The nanobody covered a surface of methylated-DNA--[protein]-cysteine S-methyltransferase formed by a glycine-rich loop, a neighbouring loop, parts of two helices and the C-terminal end of the chain.

Target sequence: MNLKGTKFQIKVWNYLKKIPKGEIRTYLQVAKAIGKPKAHRAVANAIGKNPYAPKIPCHRVIRSDGGLGGYSGRGGIKTKLRLLRSEKVNI

Starting nanobody: QVQLQESGGGLVQSGGSLRLSCAASRNISSLYITGWYRQAPGNQRELVASILSNGLPDYVDSVKGRFTISRDIAENTVYLQMNSLNPEDTAVYYCKGRRLRGNAEYNYWGKGTQVTVSS

Predicted complex (target, then binder):
């Protein structure tokens, strides 16, 4: 899959592809994993601009306080919950 | 519906350690995230550390390397090990858990435990 976006967006989206089905991460964990631990707001923005949902699984990322955040795919937060539950995330 | 009870707070000298416990009345695995928050006088309650249901932890920068969040599923308990404490860590510490049932979100808070770090 040939991703189109900024260098930073592509770095974020490539990491999201590595999040296994049935698992979740926080925005802060994603920021740490890509070597940009202070960039969690920018990570959230990049995840929100993901045009490849659900193939790039942005639904698997939530806030560190447990807030669900948004979902860039069709159907919003309701679809995010449905996807997570279909993947057997206990949520 | 879930009751959280903190313990382990107290008075400690700077450089010291404390271990906080948060006992849950029900299966802690039903909480997709649990965490520790703190509130110093005059400040907003702020996240300190959180742990996802799969065991992955998060920490704010000010406590990274000094605090460790963990859990014991069999005992329905979440812990916060606090090392290298300084007076700026003085606060009431609260345990919080979050659960979804359908689309309804439930937030569960403990009553808090005081941590006081003297110089």
């Amino acid at each position: 899959m040939n991703l189109k976006g900024t260098k930073f967006q592509i770095k974020v989206w490539n990491y999201l592809k590595k999040i296994p089905k049935g698992e979740i991460r926080t925005y802060l964990q994603v920021a740490k994993a890509i070597g940009k631990p202070k960039a969690h707001r920018a990570v959230a923005n990049a995840i929100g601009k993901n045009p490849y949902a659900p193939k790039i699984p942005c639904h698997r990322v939530i806030r560190s306080d447990g807030g669900l955040g948004g979902y860039s795919g069709r159907g919003g937060i309701k679809t995010k919950l449905r996807l997570l539950r279909s993947e057997k995330v206990n949520i | 519906q879930v009751q959280l009870q903190e313990s382990g707070g107290g008075l400690v000298q700077s450089g010291g350690s404390l271990r906080l416990s948060c006992a849950a009345s029900r299966n802690i695995s039903s909480l997709y995230i649990t965490g520790w928050y703190r509130q110093a006088p005059g400040n907003q309650r702020e996240l300190v550390a959180s742990i996802l249901s799969n065991g992955l932890p998060d920490y704010v920068d000010s406590v990274k390397g000094r605090f460790t969040i963990s859990r014991d599923i069999a005992e329905n308990t979440v812990y916060l090990q606090m090392n290298s404490l300084n007076p700026e860590d003085t606060a009431v510490y609260y345990c919080k858990g979050r659960r979804l049932r359908g689309n309804a979100e439930y937030n569960y808070w403990g009553k808090g435990t005081q941590v006081t770090v003297s110089s």

Numbering is sequential along each chain and follows no antibody scheme. All structures and binding effects described here were computed, and none was measured.

The first candidate carried the binder mutations D58N+L100V. D58 in CDR2 had hydrogen-bonded to target T26 and S64, lain against L28 and Q29, and formed a salt bridge with K32; L100 in CDR3 had touched target L68 and I91. The pair was predicted to destabilize the complex greatly. No reliable binding arrangement emerged, possibly because the polar network needed the carboxylate.

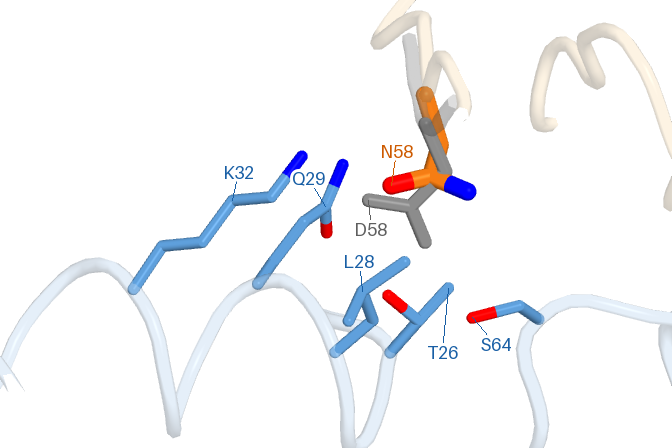
Binder D58N is shown near target T26, Q29, K32 and S64, with the old side chain gray, the new one orange and target residues blue. These views use one predicted model apiece and draw its polar contacts as dashes; the text goes by what most predictions agree on, which may be fewer bonds.

I33S+P57L+K96N altered all three CDRs of the starting design. I33 had rested on target G66, the P57 backbone had hydrogen-bonded to target Q29, and K96 had grazed target D65. The predicted effect was strongly negative. The binder could not be placed with confidence, and no single mutation could be blamed.

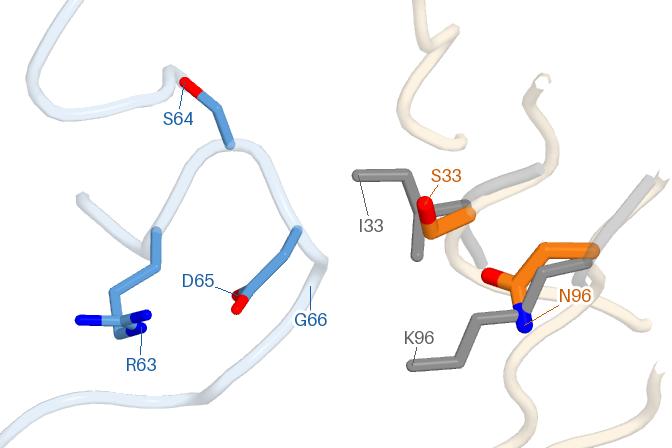
I33S and K96N are overlaid on the earlier design's pose near target D65 and G66.

Y32R+I33D changed CDR1, where Y32 had lain against target I62, G66 and I91 and hydrogen-bonded to the G66 backbone, with I33 alongside. This candidate was predicted to bind far more weakly. Its placement was uncertain; charged groups probably suited this largely nonpolar patch poorly.

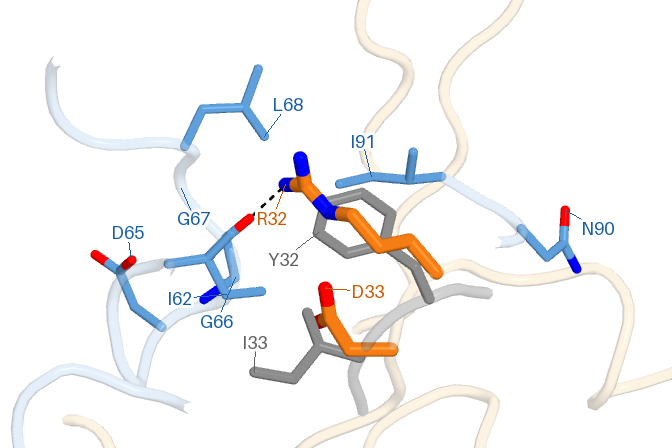
Y32R and I33D appear beside target I62, G66 and I91.

In P57A+L100V+E105L, the replaced proline had bonded to target Q29, the leucine had touched target L68 and I91, and the glutamate had lacked a steady partner. The modelled interface improved greatly, making this the best design so far. L105 covered target L68, V100 met L81 and I91, and A57 only brushed Q29. Binder L56 and D58 gained contacts with Q29, while D58 lost its salt bridge. Broader hydrophobic coverage may have helped. That L100V was tolerated here pointed to D58N as the first candidate's liability.

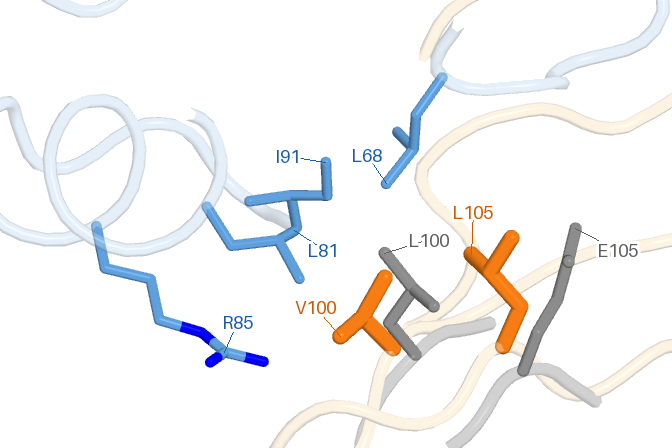
L100V and E105L are shown with target L68, L81 and I91.

S29N+N54Y+G102T was built on that design. The S29 and G102 backbones had hydrogen-bonded to target N90 and R85, respectively, and N54 had skimmed target E23, I24 and R25. The mutations were predicted to destabilize the complex severely. Added bulk may have crowded the interface, but no dependable model was available to show this.

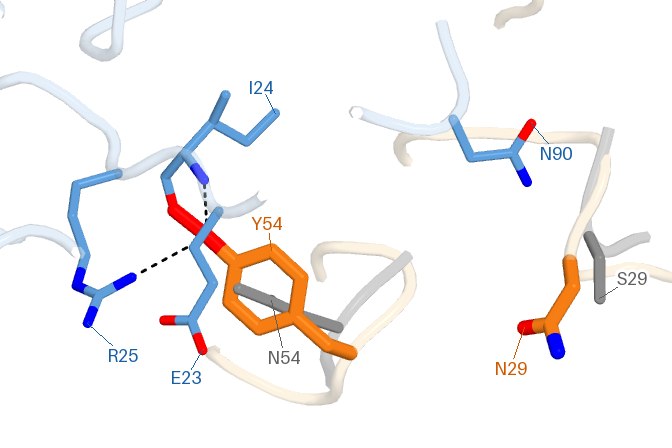
N54Y and S29N appear with target E23, I24, R25 and N90.

N103Y+L105A replaced a CDR3 asparagine in marginal contact with target K78, L81 and R85, along with the leucine on target L68. The candidate was predicted to bind more tightly and became the best design so far. Y103 lay against the target helix at K78 and L81, plausibly outweighing the contact lost at A105, since an aromatic ring can cover both leucine and the hydrocarbon stem of lysine. Binder K96 now bonded to the target D65 backbone, and R98 shifted its backbone partner from D65 to G66.

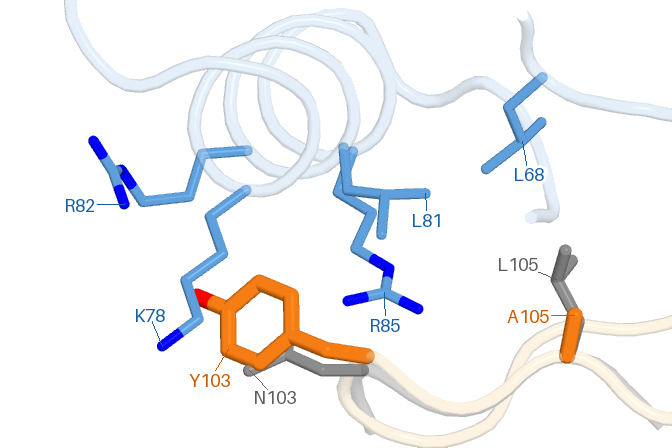
N103Y and L105A are shown with target L68, K78 and L81.

G102T+Y103V changed the glycine bonded to target R85 and the new tyrosine on target K78 and L81. The modelled interface deteriorated sharply. T102 kept the backbone bond and binder V100 added another to R85, but V103 reached only K78. Valine was probably too short to replace the ring, although losing glycine's flexibility could also have mattered.

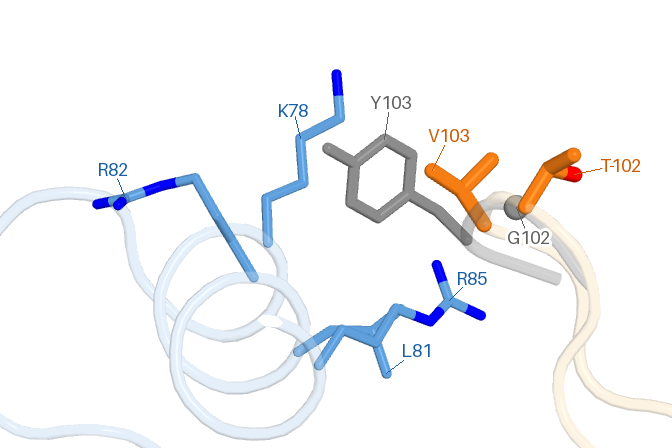
Y103V and G102T appear beside target K78, L81, R82 and R85.

S50P+R98N replaced two side chains that had hydrogen-bonded to the target backbone, at S64 and G66, respectively. The predicted effect was negative. Both bonds disappeared, and binder D58 left target T26 while regaining K32. Proline has no hydrogen-bond donor and asparagine is much shorter than arginine, which likely explained the missing bonds.

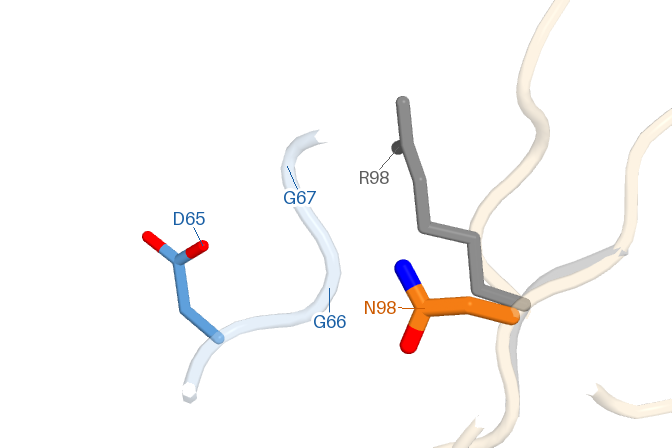
R98N is shown with target D65, G66 and G67.

S29H+S50T exchanged the serines bonded to target N90 and S64. The candidate was predicted to bind much more weakly. Although H29 added contacts with N90, T50 lost the S64 bond, and binder L47, L52 and D58 lost packing against target S64, R25 and T26, respectively. Even one extra methyl group at position 50 may have disturbed this close fit.

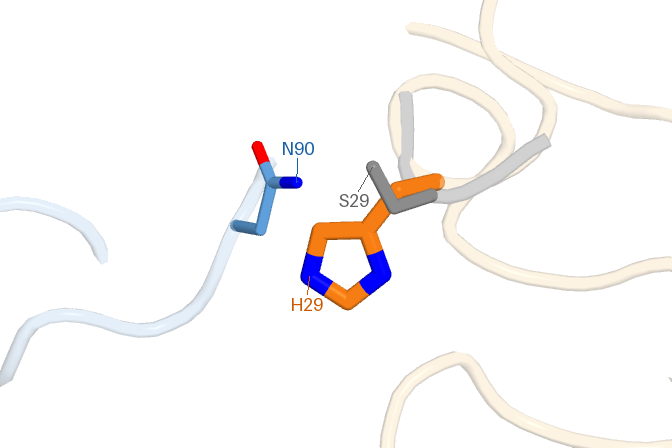
S29H appears next to target N90.

I33M+L56F altered the isoleucine on target G66 and the CDR2 leucine on target R25 and Q29. The predicted effect was large and negative. M33 additionally reached target D65, F56 kept the same partners, and binder L52 traded target R25 for I62. These contacts did not explain the result.

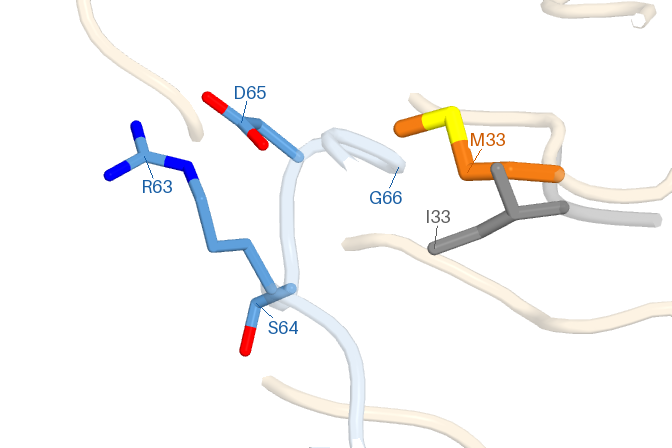
I33M is shown with target R63, S64, D65 and G66.

L56F+R98K+G102R involved the same leucine, the arginine bonded to target G66 and the glycine bonded to target R85. The modelled interface deteriorated markedly. F56 and R102 preserved the earlier contacts, whereas K98 touched G66 without a hydrogen bond. Positive charge alone may not have replaced the guanidinium group, though F56, shared with the previous candidate, or repulsion between R102 and target R85 could also have contributed.

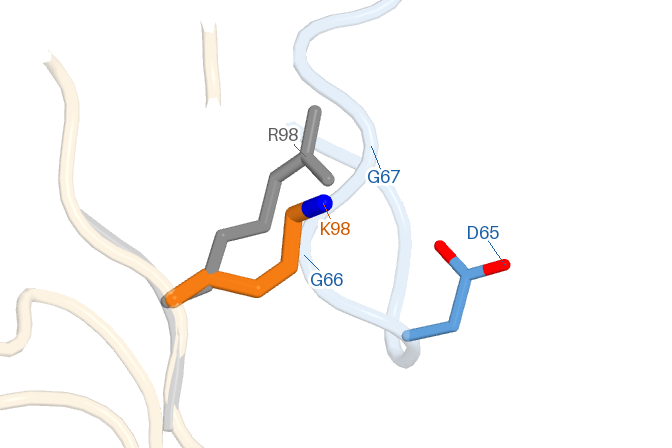
R98K appears beside target D65, G66 and G67.

Y32D+Y103N replaced one tyrosine contacting target I62, G66, L68 and I91 and another contacting target K78 and L81. The pair was predicted to destabilize the complex greatly. No trustworthy arrangement remained, probably because small polar residues could not cover either nonpolar patch.

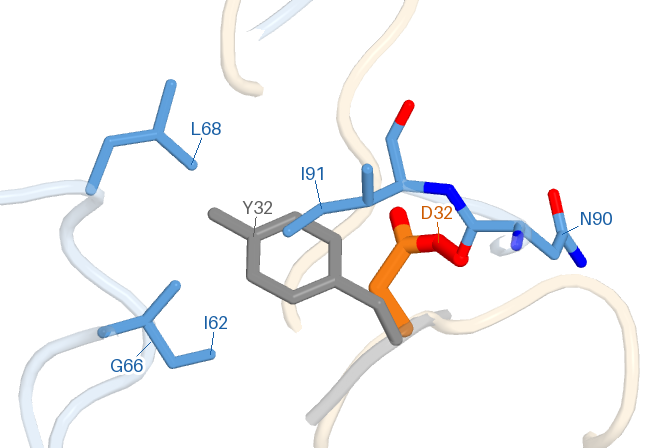
Y32D is shown with target I62, G66, L68 and I91.

In Y59R+R98T, the CDR2 tyrosine had only grazed target L28, while the arginine had bonded to target G66. Binding was predicted to be far weaker. The R59 backbone bonded to target K32, but T98 lost the G66 bond, and binder S50 and D58 lost theirs to target S64 and T26. The D58 salt bridge with K32 returned, apparently without compensating.

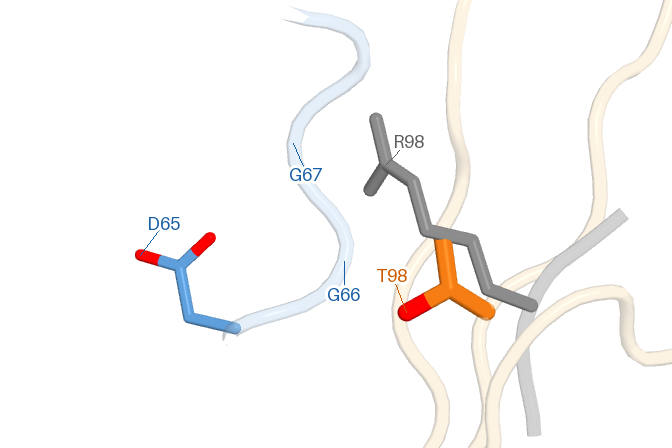
R98T appears with target D65, G66 and G67.

Y32G+Y59F+R98L changed those same two positions plus the tyrosine lying between target I62, G66, L68 and I91. The predicted effect was strongly negative. The binder's position was unresolved; removing the ring and both side chains that bonded to G66 seemed a likelier cause than the conservative Y59F.

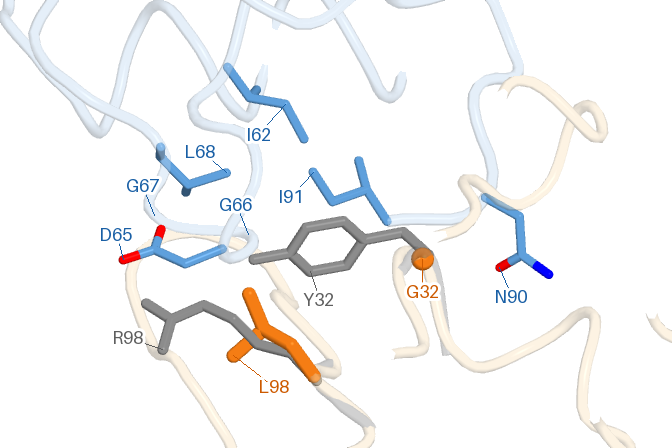
Y32G and R98L are overlaid on the earlier design's pose near target I62, G66, L68 and I91.

S29M+V100Y replaced the serine whose backbone had bonded to target N90 and the valine on target L81 and I91. The mutations were predicted to stabilize the complex, and this became the best design so far. M29 kept the backbone bond, while Y100 spanned target L68, L81 and I91, and binder Y32 gave up L68. The larger ring probably filled this patch better, although its effect was not separated from that of S29M.

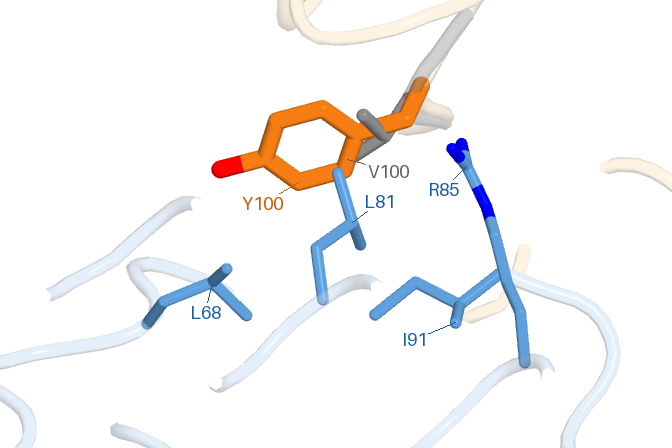
V100Y is shown with target L68, L81, R85 and I91.

Y32T+I33Q then altered the tyrosine on target I62, G66 and I91 and the isoleucine on G66. The candidate was predicted to bind far more weakly. T32 retained only I91, Q33 touched D65 and G66, and binder Y100 lost target L81. New bonds from binder S53 and Y100 to the target backbone apparently could not make up for the lost aromatic packing.

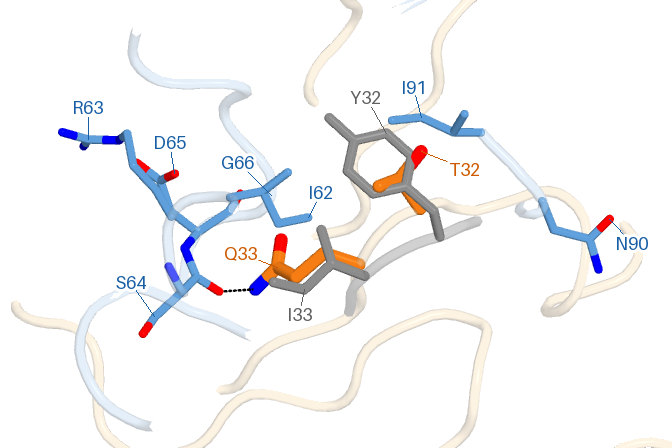
Y32T and I33Q appear beside target I62, D65, G66 and I91.

The best design overall carried S29M+P57A+L100Y+N103Y+E105A and was predicted to bind far more tightly than the starting nanobody, with a confidently modelled interface.

Final sequence: QVQLQESGGGLVQSGGSLRLSCAASRNIMSLYITGWYRQAPGNQRELVASILSNGLADYVDSVKGRFTISRDIAENTVYLQMNSLNPEDTAVYYCKGRRYRGYAAYNYWGKGTQVTVSS

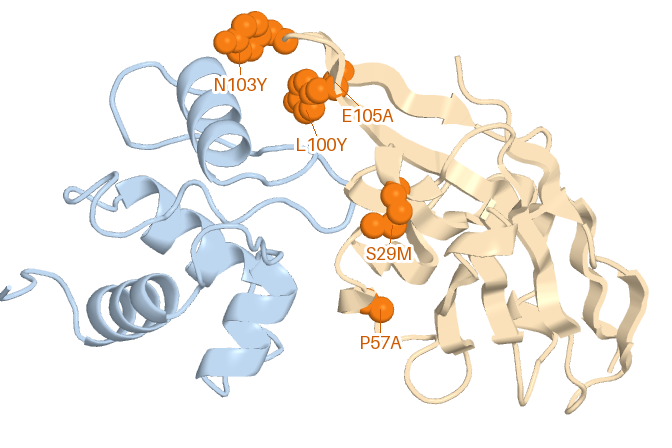
The whole final complex is shown with the target pale blue, the binder pale orange and side chains differing from the start as orange spheres.

Against this target, the predictions favored aromatic cover of nonpolar surface: binder Y32 on target I62, G66 and I91, Y100 across L68, L81 and I91, and Y103 on K78 and L81, with a hydrogen bond to R82. They also favored donors that reached the backbone of the target's glycine-rich loop, namely binder S50 to S64, K96 to D65, and Y32 and R98 to G66. Binder D58 linked target T26, Q29 and S64, while aliphatic I33, L47, L52 and L56 supplied surrounding packing; the salt bridge to target K32 appeared dispensable.

The predictions disfavored candidates with small or charged residues at binder position 32, replacements of I33, S50, D58 or R98, phenylalanine at 56, larger residues at 102, or loss of the ring at 103. Because every candidate combined mutations, these preferences for individual positions remained inferences.